Client: The target is a rhodanese domain-containing protein from leotiomyceta.

Target sequence: MATIGTLQRISAAKLSALLLAEQAAGTSSVAVVDVRDDDYLGGHIKGCINMPSRSLDATMPTLMRRLEGKKTVVFHCALSQQRGPSAALRYLRERDQSLASSTTTTTTTDSAEDSASAEPQTVYVLDRGFVGWQEKYGEDERLTEGYSKELWKDGYWM

Starting minibinder: SPENTGKWIFNQTVKVLERKSSDPKYKKYLNVIKSLSEKEKEKALKVLIDFAKNQIPYKVTAENFAEIIAKLAGVKDLEELKEVIIDVFKDIF

Predicted structure:
Amino acid sequence: MATIGTLQRISAAKLSALLLAEQAAGTSSVAVVDVRDDDYLGGHIKGCINMPSRSLDATMPTLMRRLEGKKTVVFHCALSQQRGPSAALRYLRERDQSLASSTTTTTTTDSAEDSASAEPQTVYVLDRGFVGWQEKYGEDERLTEGYSKELWKDGYWM
Amino acid sequence: SPENTGKWIFNQTVKVLERKSSDPKYKKYLNVIKSLSEKEKEKALKVLIDFAKNQIPYKVTAENFAEIIAKLAGVKDLEELKEVIIDVFKDIF
Repeated sequence: MATIGTLQRISAAKLSALLLAEQAAGTSSVAVVDVRDDDYLGGHIKGCINMPSRSLDATMPTLMRRLEGKKTVVFHCALSQQRGPSAALRYLRERDQSLASSTTTTTTTDSAEDSASAEPQTVYVLDRGFVGWQEKYGEDERLTEGYSKELWKDGYWM
Repeated sequence: SPENTGKWIFNQTVKVLERKSSDPKYKKYLNVIKSLSEKEKEKALKVLIDFAKNQIPYKVTAENFAEIIAKLAGVKDLEELKEVIIDVFKDIF
């Protein structure tokens, strides 16, 4: 059962390395889920899935389908203190509930016979969110799309 | 930088309050924050910069932010302001 205590965090540096390794290998086993709402501005991690947290209950079935087959899933929001962790926990609970429903047909056969893969999908929260990410990788066009340097420079007063 | 992160959070606070301002409680505190002088805004900003430097939990940050705003603006109902700021921060953090 997924809990706050089992929720893992990943640094921007480690996520960047994973994404660059995926690019070099031509694989797509890592998914990034950006749950920012109206603050989905000033760039995003290249290739991310934007599933705004405000509508996540309605979009969860779509998100689960998109994440099928991914080995690594990384959730984040702007700061990854509330929205990102909550979304990751909701996904884990829905995934684990779905796996429990299908235990007799899938898990027993594949897990018992000859596979060493007991950990089919790892779920992380990106530590410090997009605000932390953009400080290091905002201008790296391999990793960040749509970056607005102006928006993040000095954090201008409105 | 911590300064830029703090300013970003301040701006998002105003934006979220604006979005919720059909509720008179949120409109009231939007107006309070808008009434702060530049020097007063800089004092309140330091609370948010401290979060950015030290990754202080968002609820503690919200309470400290509410406390400095209440002191600067003479807000009587600090607990209501804390509740509003915590709710706003849930949409940001």

Consultant: All structures and binding outcomes here are computed predictions, not measurements.

Client: In the first round, are the binder edits N4R, I49K and F51M favourable or unfavourable for binding?

Consultant: Neither; they are predicted to be neutral, so the starting design remains the baseline. Binder position 4 shifts its hydrogen bond from the backbone of target Trp152 to that of Lys153. Binder Met51 only grazes target Gln81, where phenylalanine lay against both Leu79 and Gln81. Position 49 makes no lasting contact either way.

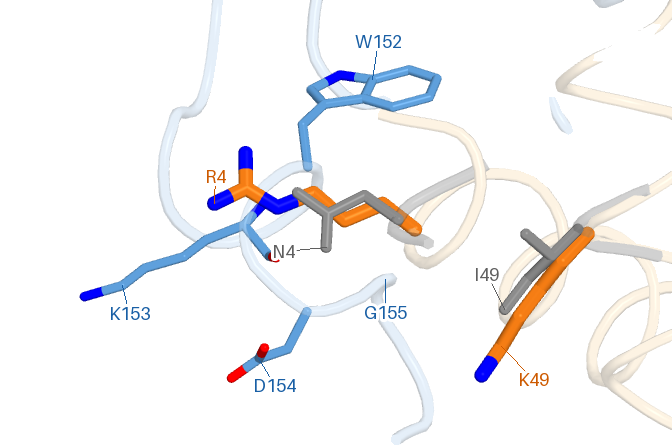
N4R and I49K with target Trp152, Lys153 and Asp154; old side chains are gray, new ones orange and target residues blue. Dashes in these pictures mark polar contacts in a single prediction; the discussion ignores those that don't recur across predictions.

Client: Could W8M, I9F and K15Y cost the binder some grip?

Consultant: Yes, the predicted grip loosens greatly, and the variant cannot be placed reliably. In the baseline, binder Trp8 sits against the target's hydrophobic Ala78, Leu79, Val131 and Trp152, with binder Ile9 also on Leu79. Disturbing that cluster may be responsible.

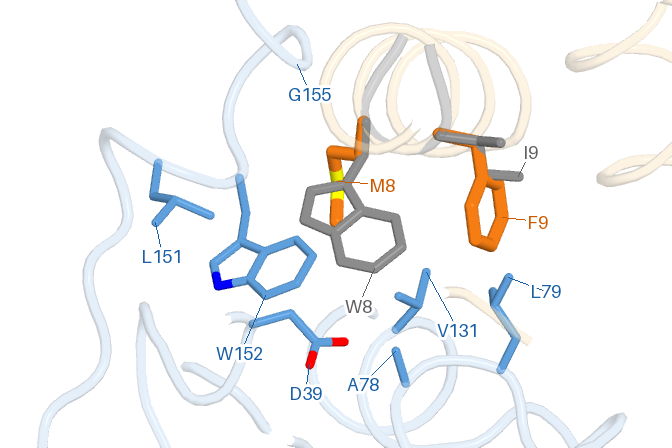
W8M and I9F laid onto the earlier pose, with target Leu79, Val131 and Trp152.

Client: Do R19Q, A52Q and F93H hurt binding?

Consultant: Yes, predicted binding suffers badly, and the pose becomes uncertain. The edits remove binder Arg19, which forms a salt bridge with target Asp38, and binder Phe93, which rests on target Leu79 and Gln81. Either loss could matter.

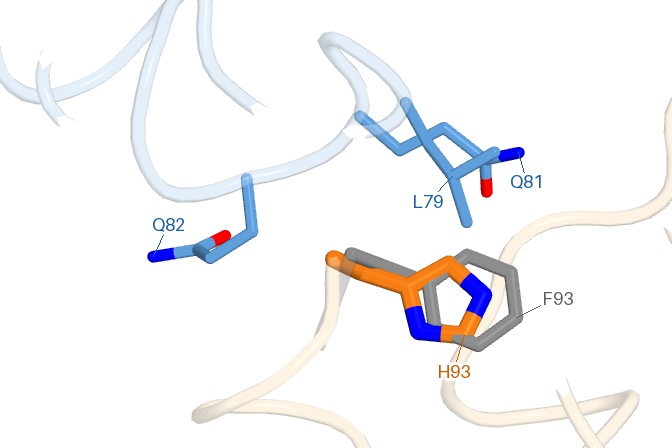
F93H with target Leu79, Gln81 and Gln82.

Client: Are W8F and I56N favourable or unfavourable?

Consultant: Favourable in the prediction, and both enter the baseline. In the binder's first helix, Phe8 keeps tryptophan's hydrophobic partners, adds target Tyr156 and makes a backbone hydrogen bond with Gly155. The binder's loop residue Asn56 bonds to the backbone of target Gln81. The smaller ring may fit better, but the credit cannot be divided.

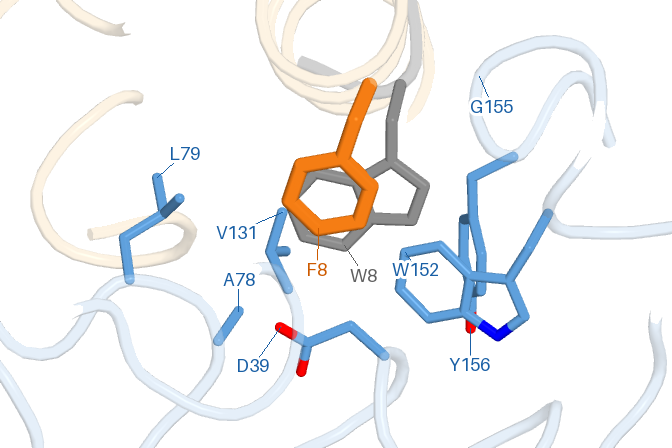
W8F with target Leu79, Trp152, Gly155 and Tyr156.

Client: Could N56L and I92L loosen the grip?

Consultant: Yes, the modelled grip weakens sharply, leaving no dependable pose. Leucine cannot reproduce binder Asn56's side-chain hydrogen bonding. Binder Ile92 holds target Arg83 through a backbone hydrogen bond, so that contact offers no clear explanation.

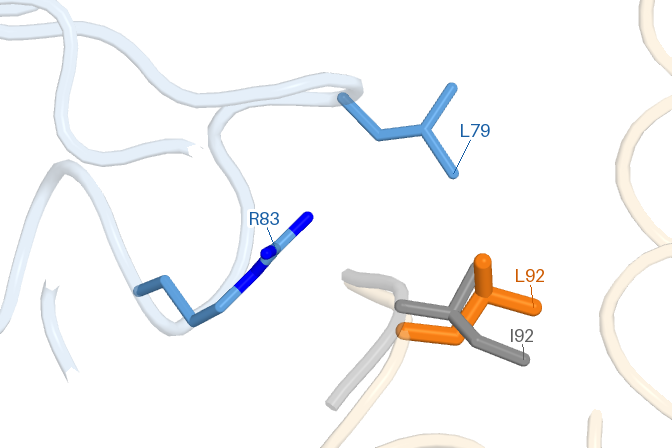
I92L with target Leu79 and Arg83.

Client: Do N4R, Q55E and D91E hurt binding?

Consultant: Yes, predicted binding falls, although binder Glu55 and Glu91 form salt bridges with target Arg128 and Arg54, respectively. Binder position 4 loses its hydrogen bond to target Lys153, but N4R also appeared in a neutral round, so the cause is unclear.

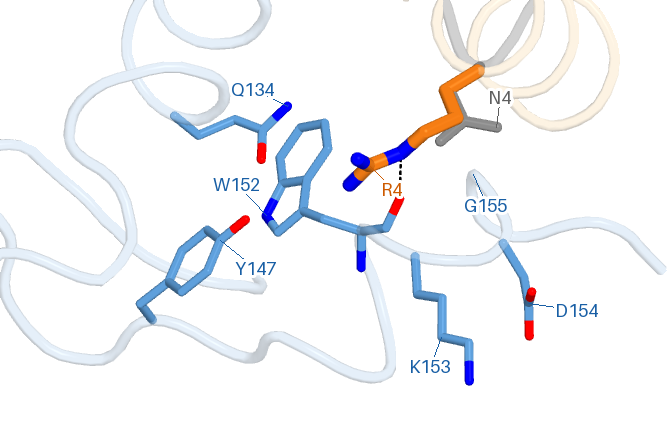
N4R with target Trp152, Lys153 and Gly155.

Client: Are K7N and F8N favourable or unfavourable?

Consultant: Strongly unfavourable, by prediction, with no trustworthy placement. Binder Lys7 only brushes the target, whereas Phe8 covers its hydrophobic patch. Putting a small polar amide in place of that ring is the likelier problem.

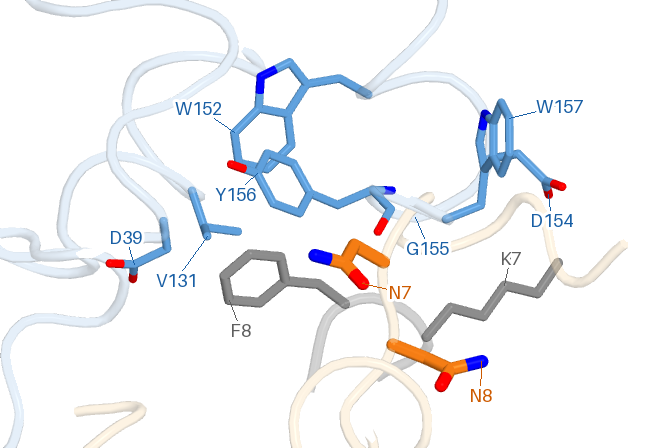
F8N and K7N laid onto the earlier pose, with target Val131, Trp152 and Tyr156.

Client: Could Q12R cost some grip?

Consultant: No, the predicted grip tightens, and Q12R joins the baseline. Like glutamine, binder Arg12 lies against target Tyr156, but it also meets Asp39 and forms a salt bridge with Asp38. A long, positive side chain appears well suited to this acidic target loop.

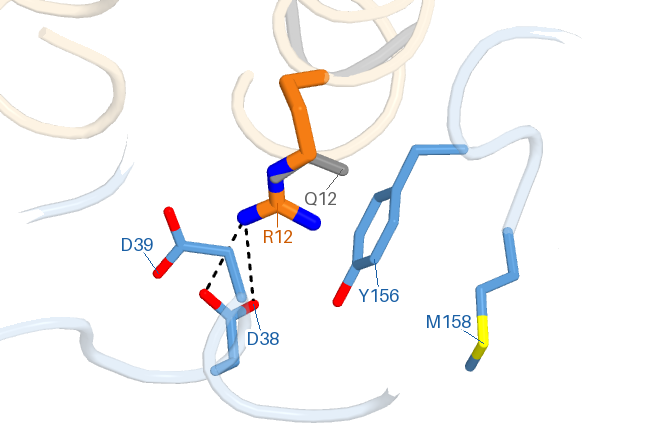
Q12R with target Asp38, Asp39 and Tyr156.

Client: Do F8M, R12Y and D91E hurt binding?

Consultant: Yes, computed binding drops steeply. Binder Met8 misses target Ala78 and Trp152, while binder positions 12 and 91 lose their salt bridges to target Asp38 and Arg54, the latter present in the current baseline. Poorer packing and lost charge pairing may both contribute.

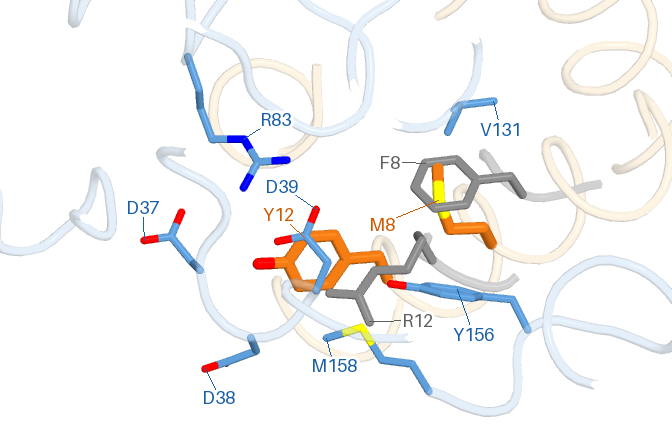
F8M and R12Y with target Asp38, Asp39, Val131 and Tyr156.

Client: Are F8Y, N56K and Y58F favourable or unfavourable?

Consultant: Neither; the prediction looks neutral, and the baseline stands. Binder Tyr8 keeps the ring contacts and adds a hydrogen bond to target Asp39. Binder position 56 still skims target Gln81, and position 58 still leans on Gln82.

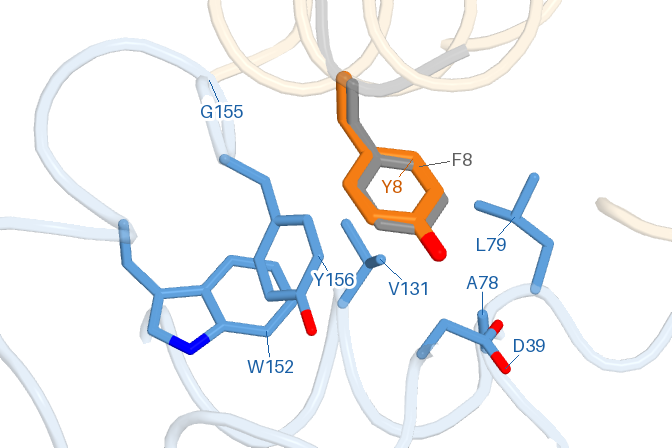
F8Y with target Asp39, Leu79 and Trp152.

Client: Could D91A and F93S weaken the binder's hold?

Consultant: Yes, the expected hold is far weaker. The backbone hydrogen bonds survive, but binder Ala91 cannot pair with target Arg54, and binder Ser93 no longer reaches target Leu79. This suggests that side chains matter at the binder's C-terminus too.

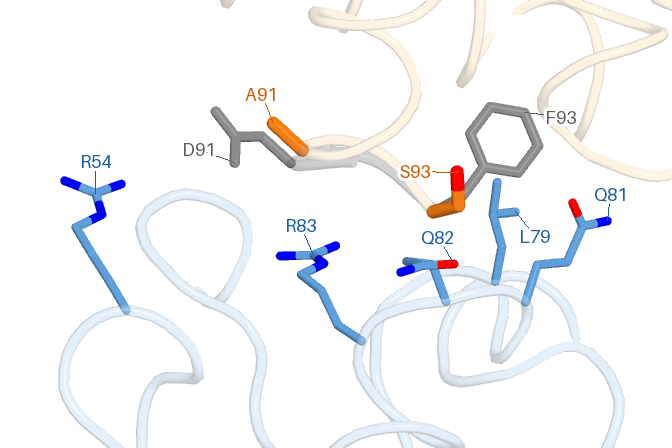
F93S and D91A with target Arg54, Leu79 and Gln81.

Client: Do F51V and F93Y hurt binding?

Consultant: Yes, they are predicted to hurt it. Binder Tyr93 keeps phenylalanine's contacts, while Val51, in the third helix, loses target Leu79 and Gln81. Valine may be too short, though a cost from tyrosine's hydroxyl cannot be excluded.

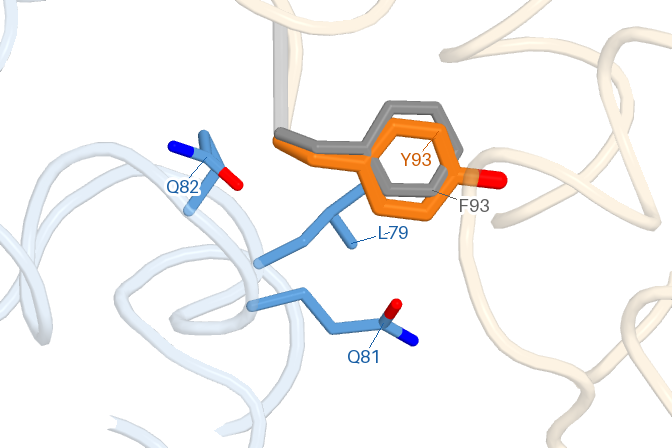
F93Y with target Leu79, Gln81 and Gln82.

Client: Is K15Q favourable or unfavourable?

Consultant: Neither; it is modelled as neutral and is not kept. Binder Gln15 stays against target Met158 and adds a hydrogen bond to the backbone of Tyr156, without evident benefit.

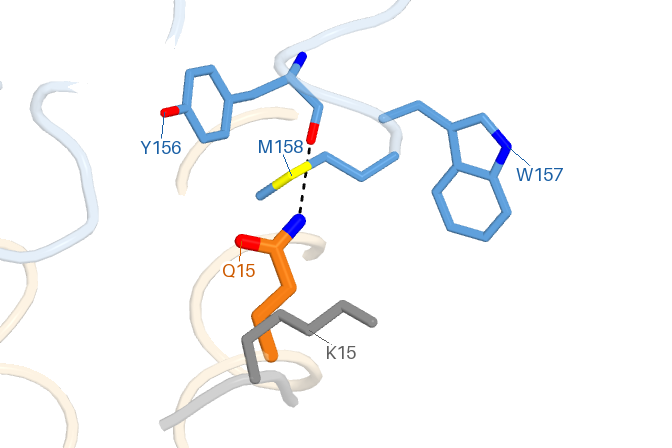
K15Q with target Tyr156 and Met158.

Client: Could I92V cost some grip?

Consultant: No, the predicted grip stays as before, and so does the baseline. Binder Val92 retains the backbone hydrogen bond with target Arg83, and isoleucine's extra carbon seems dispensable.

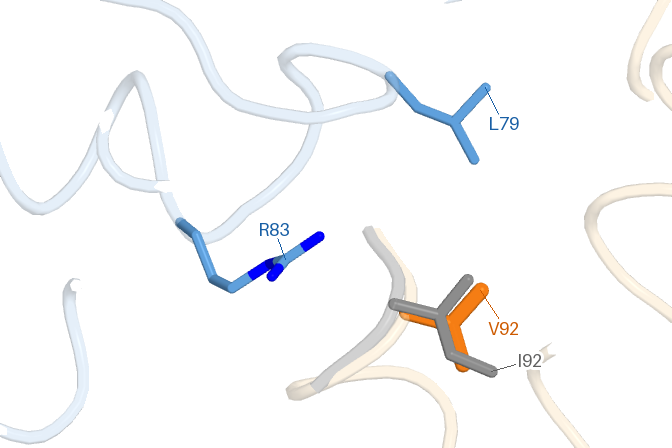
I92V with target Leu79 and Arg83.

Client: Does K15P hurt binding?

Consultant: No, computed binding is essentially unchanged, though proline often strains a helix. Contact with target Met158 goes, as does binder Arg19's salt bridge, while binder Asn4 and Thr5 gain target Glu135 and Leu79, respectively. These shifts may cancel out. The baseline stays.

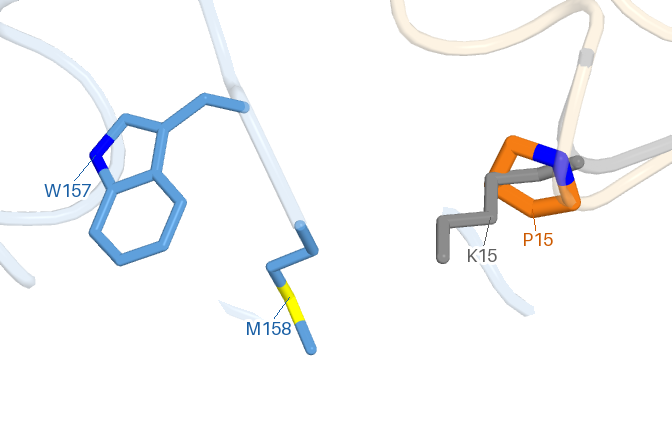
K15P with target Trp157 and Met158.

Client: Are T5Y and N56Y favourable or unfavourable?

Consultant: Very unfavourable in the prediction, which settles on no reliable arrangement. In the baseline, binder Thr5 sits against target Val131, and binder Asn56 lightly meets target Gln81. Bulky rings might crowd either site.

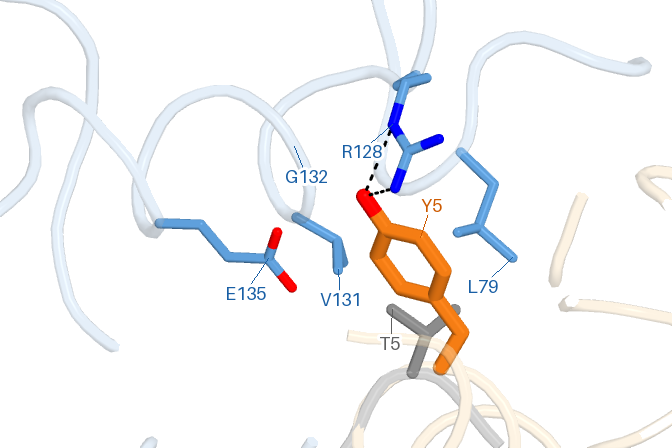
T5Y with target Leu79, Val131 and Glu135.

Client: Could F8W, R12H and F93V loosen the grip?

Consultant: Yes, the modelled grip loosens greatly. Binder Trp8 keeps the hydrophobic contacts and Val93 still reaches target Leu79, but the shorter, mostly uncharged His12 loses the salt bridge to target Asp38. That loss plausibly contributes, though no edit is isolated.

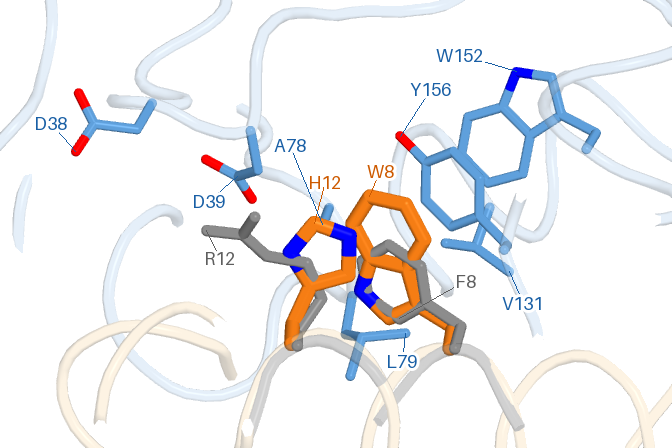
F8W and R12H with target Asp38, Asp39, Trp152 and Tyr156.

Client: Do N56P, L78K and I92V hurt binding?

Consultant: No, they help predicted binding, and all three enter the baseline. Binder Pro56 and Lys78 make no lasting target contact, and Val92 keeps its backbone bond. Binder Tyr58, however, gains packing against target Gln81 and a hydrogen bond to Gln82. Since I92V alone looks neutral, proline may help by shaping the loop before Tyr58, though L78K could also contribute.

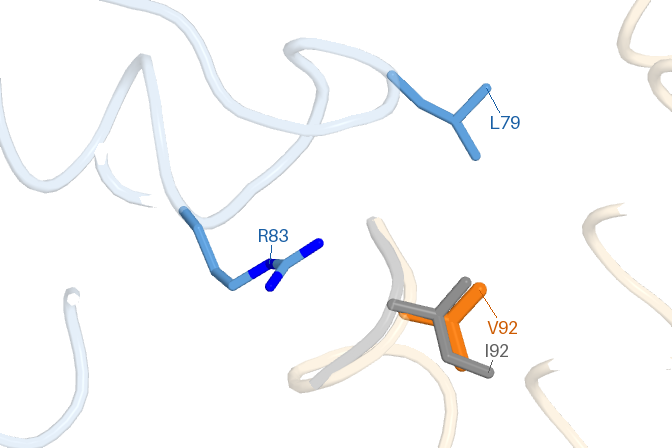
I92V with target Leu79 and Arg83.

Client: Which design is best overall?

Consultant: This baseline, predicted to bind far better than the start, with a confidently modelled interface. It carries W8F, Q12R, I56P (by way of asparagine), L78K and I92V.

Final sequence: SPENTGKFIFNRTVKVLERKSSDPKYKKYLNVIKSLSEKEKEKALKVLIDFAKNQPPYKVTAENFAEIIAKLAGVKDKEELKEVIIDVFKDVF

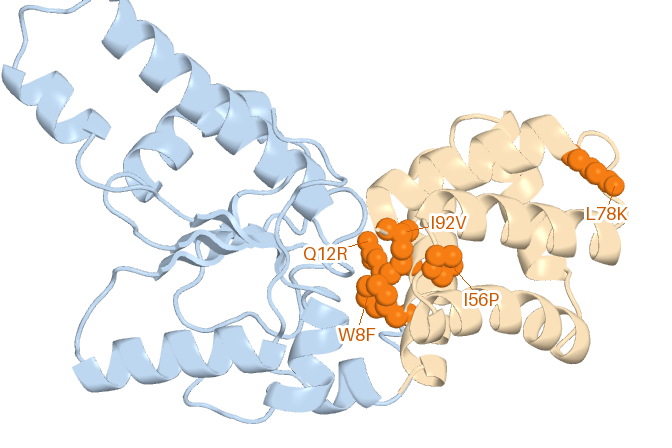
The final complex, with the target pale blue, the binder pale orange and side chains that differ from the start as orange spheres.

Client: What does this target want from a binder?

Consultant: The predictions favour an aromatic ring at binder position 8, against target Ala78, Leu79, Val131, Trp152 and Tyr156: phenylalanine, with tyrosine apparently tolerated. They also favour Arg12 facing target Asp38 and Asp39, the only gain traced to a single edit.

Along the target's stretch from Leu79 to Arg83, they favour keeping binder Phe93, Asp91 and the C-terminal backbone hydrogen bonds, with isoleucine or valine at 92, a sizeable hydrophobic residue at 51 and an aromatic one at 58. Binder position 56 needs no direct contact and accepts proline, while position 15 is permissive.

They argue against non-aromatic residues at 8, replacing Arg12 or Phe93, and tyrosines at 5 and 56 together, although those warnings come from combined edits. An added hydrogen bond or salt bridge does not by itself ensure better predicted binding.